# Mutating a nanobody against a DUF86 protein

The target is a DUF86 domain-containing protein from the bacterial phylum Bacillota, and the binder is a nanobody, a single antibody domain whose variable loops are called CDR1, CDR2 and CDR3.

Target sequence: MVEKYLEVIQNIFPLLSTIEEGFYHVKKQLSELRYEEAFILLQDIMIGIASVESAIESMKSELPESDIAIFAEILKRTMSNIVSSYEQKREINLEKQVGEDILPVFKMWKQELEKTLKPYIIS

Starting nanobody: QVQLQESGGGLVQPGGSLRLSCAASGFTDSIKNYRWYRQAPGEEREFVAFILVETNITNYADSVKGRFTISRDNGKNTLYLQMNSLKPEDTAVYFCVARDSDGDFSWGQGTQVTVSS

The site on the target is mostly helical. It includes the nonpolar I70, F71, I74, P104, V105 and M108, the polar T78, the acidic E73, E100, D101 and E112, and the basic R77 and K115. A loop adds another acidic residue, D67. Numbering runs sequentially along each chain and follows no antibody scheme.

All the structures and outcomes here are computed predictions, with no experiment behind them. Each mutant is made from the working design, meaning the best one so far, and is compared with it.

## F to Y at position 50

Changing F to Y at position 50, in CDR2, makes predicted affinity fall. Tyrosine keeps the aromatic ring and adds a polar hydroxyl at its tip. Neither the starting nanobody nor this mutant can be placed reliably on the target, so there are no contacts to explain the difference. F50 stays.

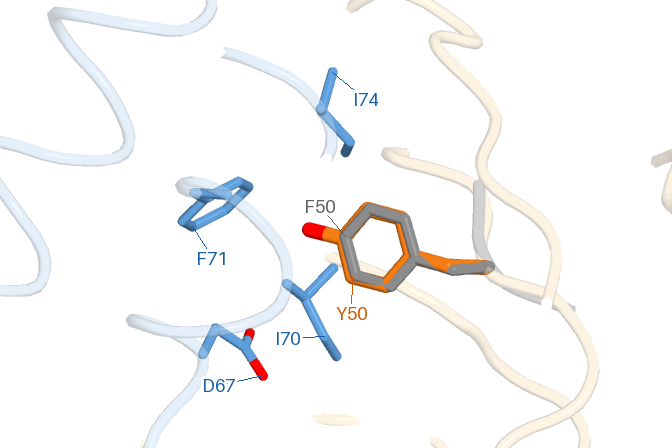
F to Y at position 50, with the old side chain in gray, the new one in orange, and target residues D67, I70, F71 and I74 in blue. In every panel, a dashed line is a polar contact in that particular model; the text follows the consensus of the predictions, so the two can differ.

## N to D at position 59

With N to D at position 59, also in CDR2, predicted affinity falls. The mutation turns a neutral amide into a negative carboxylate of nearly the same shape. The binding geometry is uncertain both before and after, which leaves the cause open. The starting sequence remains the working design.

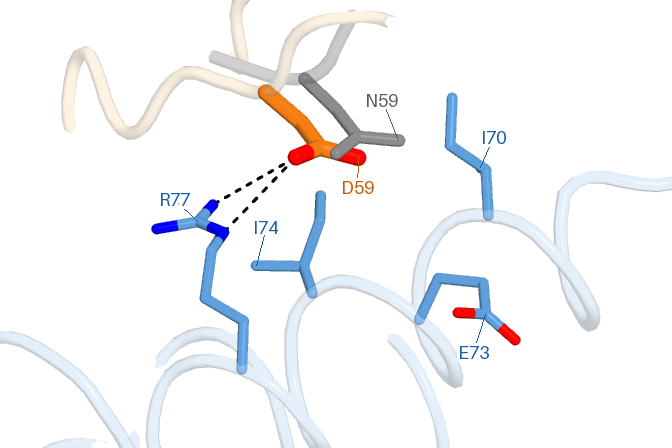
N to D at position 59, shown with target residues I70, E73, I74 and R77.

## L to I at position 52

This mutant has L to I at position 52 in CDR2, and its predicted affinity rises. With leucine, the nanobody has no well-defined place on the target. With isoleucine it gains one, and I52 rests against the target's M108.

The side chains have the same atoms, but isoleucine branches closer to the backbone. Since size and greasiness hardly change, a better fit of shape is the likely explanation. I52 joins the working design.

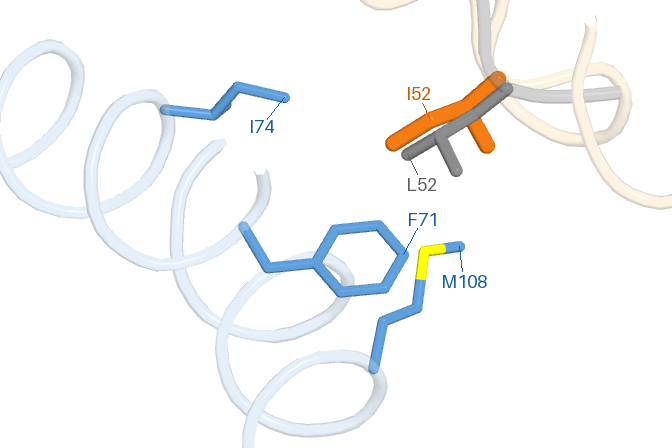
L to I at position 52, shown with target residues F71, I74 and M108.

## I to S at position 52

When the mutation is I to S at position 52, predicted affinity falls sharply. Isoleucine lies against the target's M108, whereas the serine mutant has no dependable binding arrangement. Serine is small and polar, and probably offers too little nonpolar surface to pair with a methionine. I52 is kept.

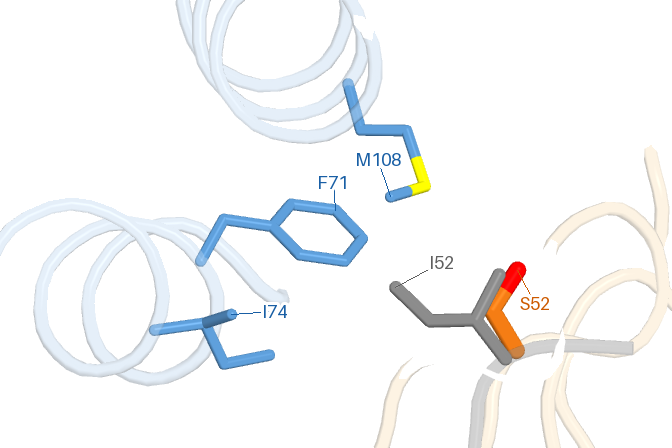
I to S at position 52, alongside the target's F71, I74 and M108.

## D to F at position 29

In CDR1, D to F at position 29 brings a rise in predicted affinity. Neither the aspartate nor the phenylalanine touches the target consistently, so the contacts do not explain the gain. An indirect effect on loop shape or overall charge is possible. F29 is carried forward with I52.

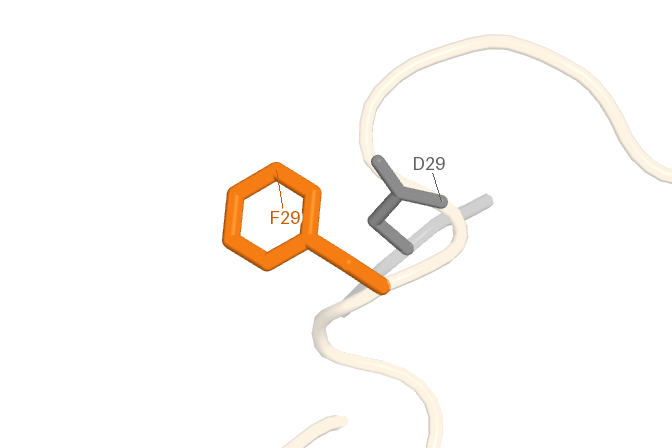
D to F at position 29, with no target residue near enough to draw.

## I to N at position 57

Back in CDR2, the mutation is I to N at position 57, and predicted affinity rises substantially. The old isoleucine presses against the target's D101, a carboxylate to which its side chain cannot hydrogen bond. Asparagine forms that bond and also lies against the target's I74. Elsewhere, the binder's framework residue F47 now meets the target's I70, and the binder's I52 reaches I74.

A plausible reading is that the amide gives D101 a suitable partner and lets the surrounding nonpolar surfaces settle together. The working design now carries F29, I52 and N57.

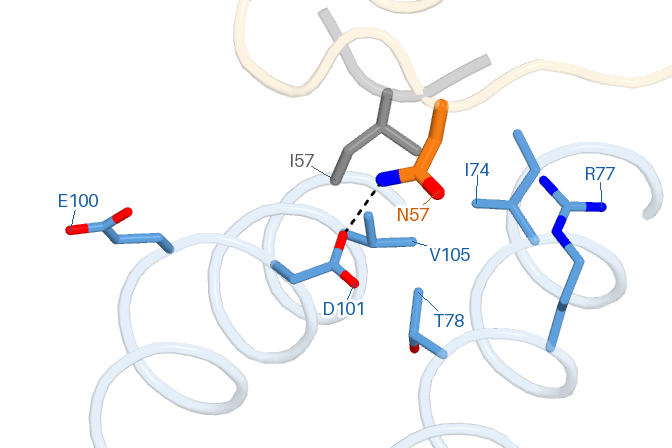
I to N at position 57, shown with target residues I74, R77, T78, E100, D101 and V105.

## T to Y at position 55

After T to Y at position 55 in CDR2, predicted affinity falls steeply. Both side chains touch the target's P104, and the differences appear farther away. The binder's N59 loses its hydrogen bond to the target's E73, and the binder's K65 comes close to the target's R77, another positive charge. The bulky ring may nudge the whole nanobody out of position. T55 remains.

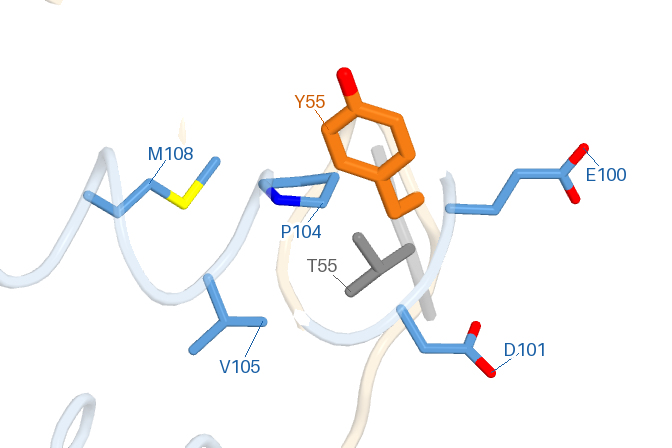
T to Y at position 55, with the target's E100, D101, P104, V105 and M108.

## I to R at position 52

Mutating I to R at position 52 causes a large fall in predicted affinity. In the working design, I52 nestles among the target's F71, I74 and M108, while the arginine mutant cannot be positioned with confidence. A long, charged side chain is probably costly to bury in this oily patch. The working design is unchanged.

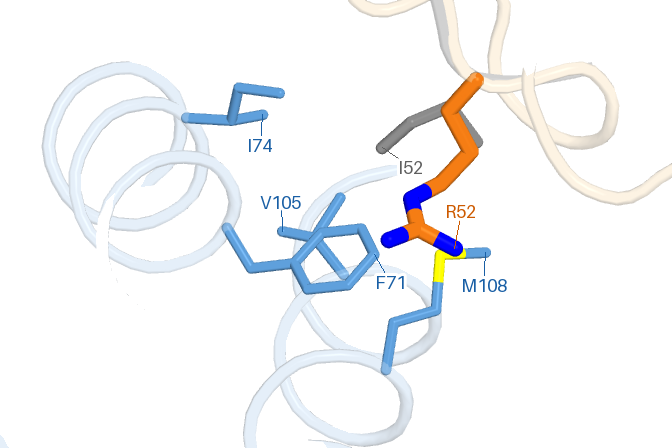
I to R at position 52, overlaid on the working design's pose with target residues F71, I74, V105 and M108.

## R to H at position 99

For R to H at position 99, in CDR3, predicted affinity falls a long way. R99 forms salt bridges with the target's D67 and E112, although it also sits near the target's positive K115. With histidine, the placement of the nanobody becomes uncertain.

Histidine is shorter and mostly uncharged at neutral pH, so it is unlikely to replace those bridges. Their benefit seems to outweigh any repulsion from K115, and R99 stays.

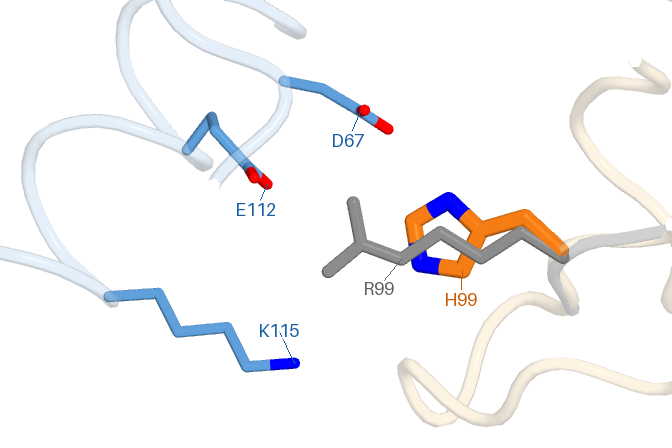
R to H at position 99, laid onto the working design's pose with target residues D67, E112 and K115.

## D to N at position 104

Further along CDR3, D to N at position 104 leaves predicted affinity about level. Neither residue makes a lasting contact with the target, which fits the idea that this negative charge matters little to the interface. The working design keeps D104.

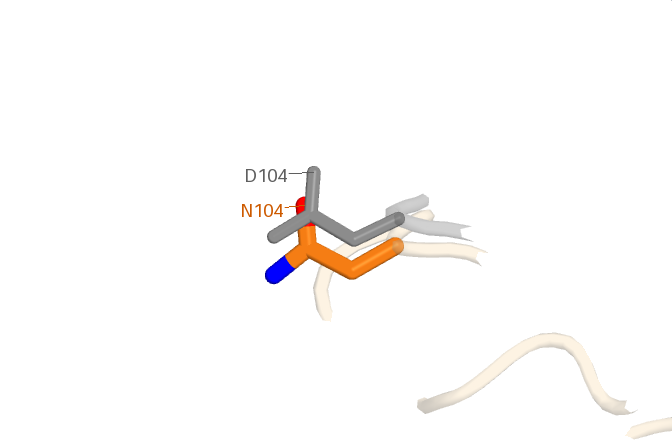
D to N at binder position 104, where no target residue is close enough to appear.

## N to K at position 33

The CDR1 mutation N to K at position 33 makes predicted affinity fall sharply. N33 only grazes the target's D67 and F71, yet the lysine mutant has no clear binding orientation.

A positive charge near D67 might look attractive, but the binder's R35 and R99 already pair with that aspartate. Lysine may crowd them with like charge, or simply be too long for the space. N33 is retained.

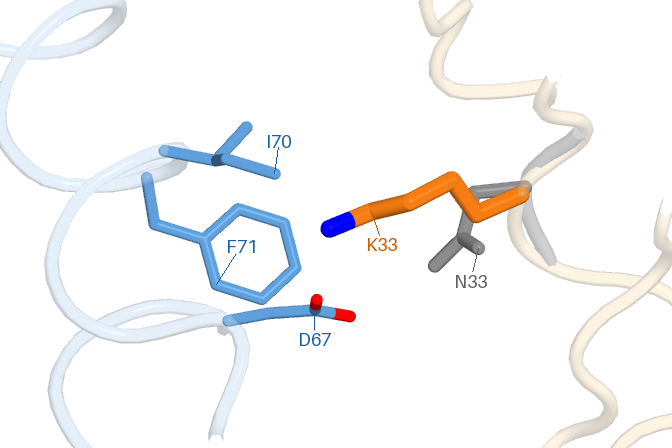
N to K at position 33, superimposed on the working design's pose with target residues D67, I70 and F71.

## F to H at position 50

With F to H at position 50, predicted affinity falls heavily. The phenylalanine ring lies across the target's I70, F71 and I74, and no reliable complex emerges once histidine replaces it. Histidine is also flat and aromatic, but it is smaller and more polar, probably a poor match for this hydrophobic surface. F50 holds its place.

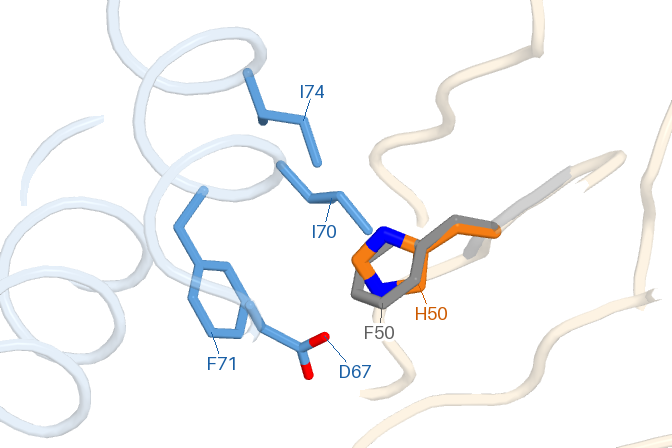
F to H at position 50, overlaid on the working design's pose with the target's D67, I70, F71 and I74.

## T to P at position 55

Changing T to P at position 55 produces a steep fall in predicted affinity. Proline keeps threonine's contact with the target's P104, but the binder's N57 loses its hydrogen bond to the target's D101. Proline restricts the backbone and may bend CDR2 away from the shape that bond needs. As with tyrosine, the local contact survives while a hydrogen bond elsewhere disappears. The working design keeps T55.

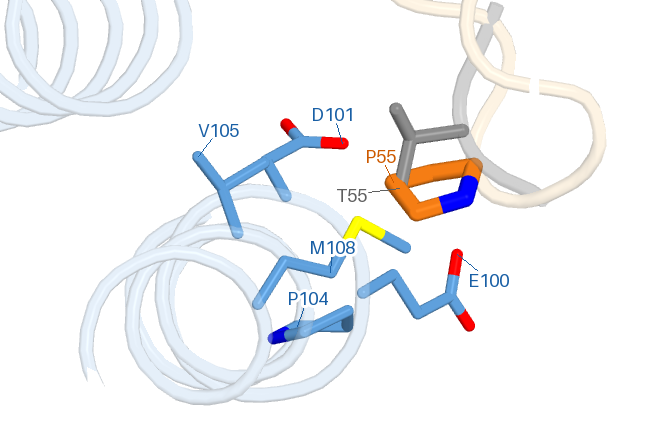
T to P at position 55, shown with target residues E100, D101, P104, V105 and M108.

## R to E at position 35

This mutant carries R to E at position 35 in CDR1, and predicted affinity falls far below that of the working design. R35 makes a salt bridge with the target's D67, whereas the glutamate mutant has no settled position. Reversing the charge presumably turns an attraction into a repulsion. The mutation is dropped.

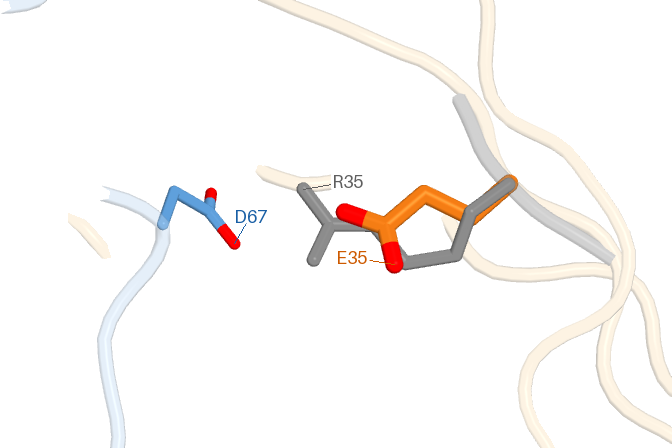
R to E at position 35, laid onto the working design's pose with the target's D67.

## I to P at position 52

After I to P at position 52, predicted affinity falls greatly. Isoleucine's contacts with the target's F71, I74 and M108 give way to an uncertain binding geometry. Proline is largely nonpolar, but its ring folds back onto the backbone, so it probably lacks the reach and may distort CDR2. Taken with leucine, serine and arginine, this suggests that the position needs a particular shape as well as hydrophobicity. I52 stays.

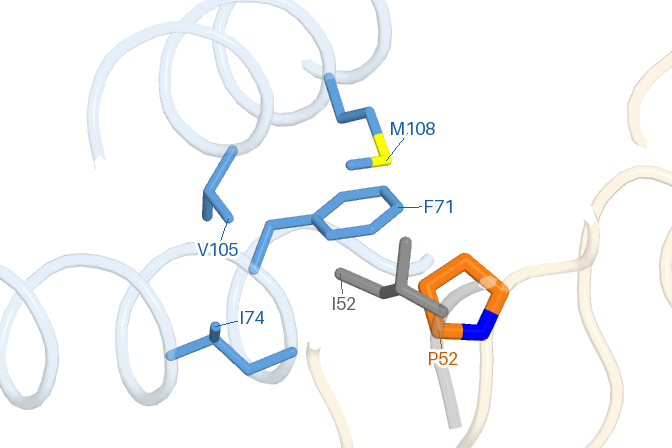
I to P at position 52, with target residues F71, I74, V105 and M108.

## R to S at position 35

Swapping R to S at position 35 leads to a large fall in predicted affinity. Arginine pairs with the target's D67, and with serine the nanobody can no longer be placed dependably. Serine brings no negative charge, so losing the arginine appears damaging even without the repulsion expected from glutamate. R35 is kept.

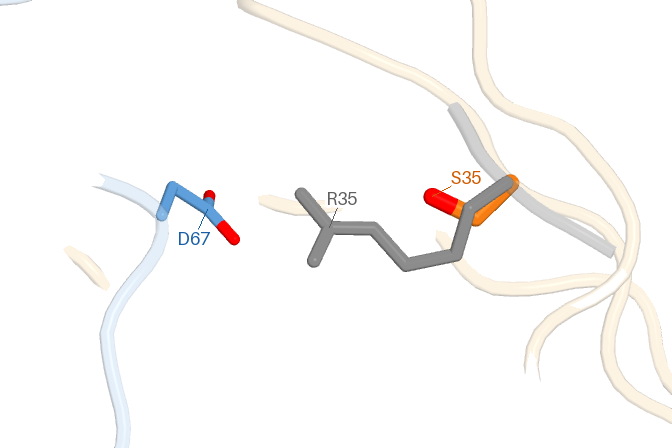
R to S at position 35, superimposed on the working design's pose with target residue D67.

## R to W at position 35

For R to W at position 35, predicted affinity falls sharply. The mutant yields no trustworthy arrangement on the target, and tryptophan has no charge with which to replace the salt bridge to the target's D67. Acidic, small and bulky replacements all fare badly, which points to arginine's positive charge and reach as the useful features. The working design stays as it is.

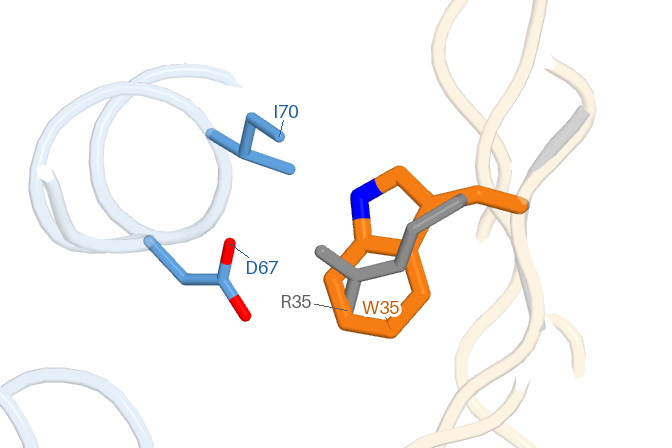
R to W at position 35, overlaid on the working design's pose with target residues D67 and I70.

## F to I at position 50

When the mutation is F to I at position 50, predicted affinity falls by a wide margin. Isoleucine still touches the target's I70 but loses phenylalanine's contacts with F71 and I74. Being hydrophobic is apparently insufficient here. Alongside the tyrosine and histidine mutants, this suggests a preference for a broad ring with no polar atoms. F50 remains.

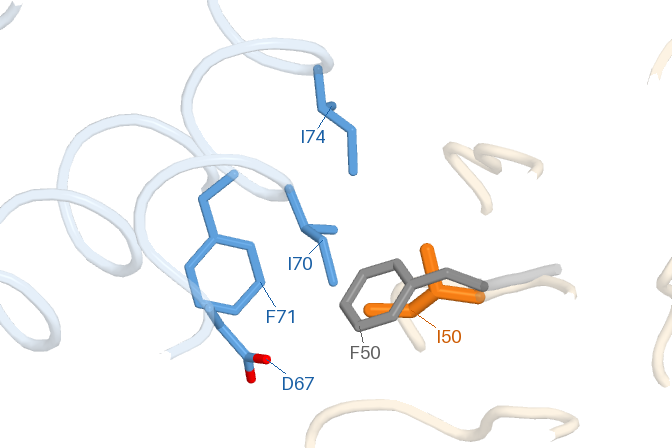
F to I at position 50, shown with the target's D67, I70, F71 and I74.

## The final design

The best design combines D to F at position 29, L to I at position 52 and I to N at position 57. Its predicted affinity is far above that of the starting nanobody, and its interface is modelled with confidence.

Final nanobody: QVQLQESGGGLVQPGGSLRLSCAASGFTFSIKNYRWYRQAPGEEREFVAFIIVETNNTNYADSVKGRFTISRDNGKNTLYLQMNSLKPEDTAVYFCVARDSDGDFSWGQGTQVTVSS

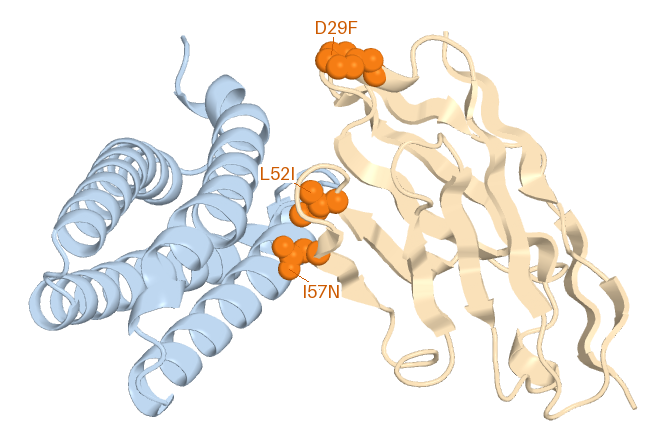
The whole final complex, with the target in pale blue, the binder in pale orange and the side chains that differ from the start as orange spheres.

## What this target wants from a binder

The predictions favor a closely fitted nonpolar center built on CDR2. Binder position 50 does best with a phenylalanine ring over the target's I70, F71 and I74, and position 52 with isoleucine against the target's F71, I74 and M108. The binder's F47 and E54 add packing on the target's I70 and M108 respectively, though no mutant tests them.

Around that center, the predictions favor polar partners for the target's charges. Arginine at binder positions 35 and 99 pairs with the target's D67, and R99 also reaches the target's E112. Asparagine at binder positions 57 and 59 supplies hydrogen bonds to the target's D101 and E73 respectively. Also present, but untested, are a salt bridge from the binder's K65 to the target's E73 and a backbone hydrogen bond between the binder's T58 and the target's R77. Threonine suits position 55, beside the target's P104, and phenylalanine is favored over aspartate at position 29 for reasons the contacts do not reveal.

The changes to avoid, by these predictions, are polar or differently shaped side chains at binder positions 50 and 52, loss of either arginine, lysine at position 33, and tyrosine or proline at position 55.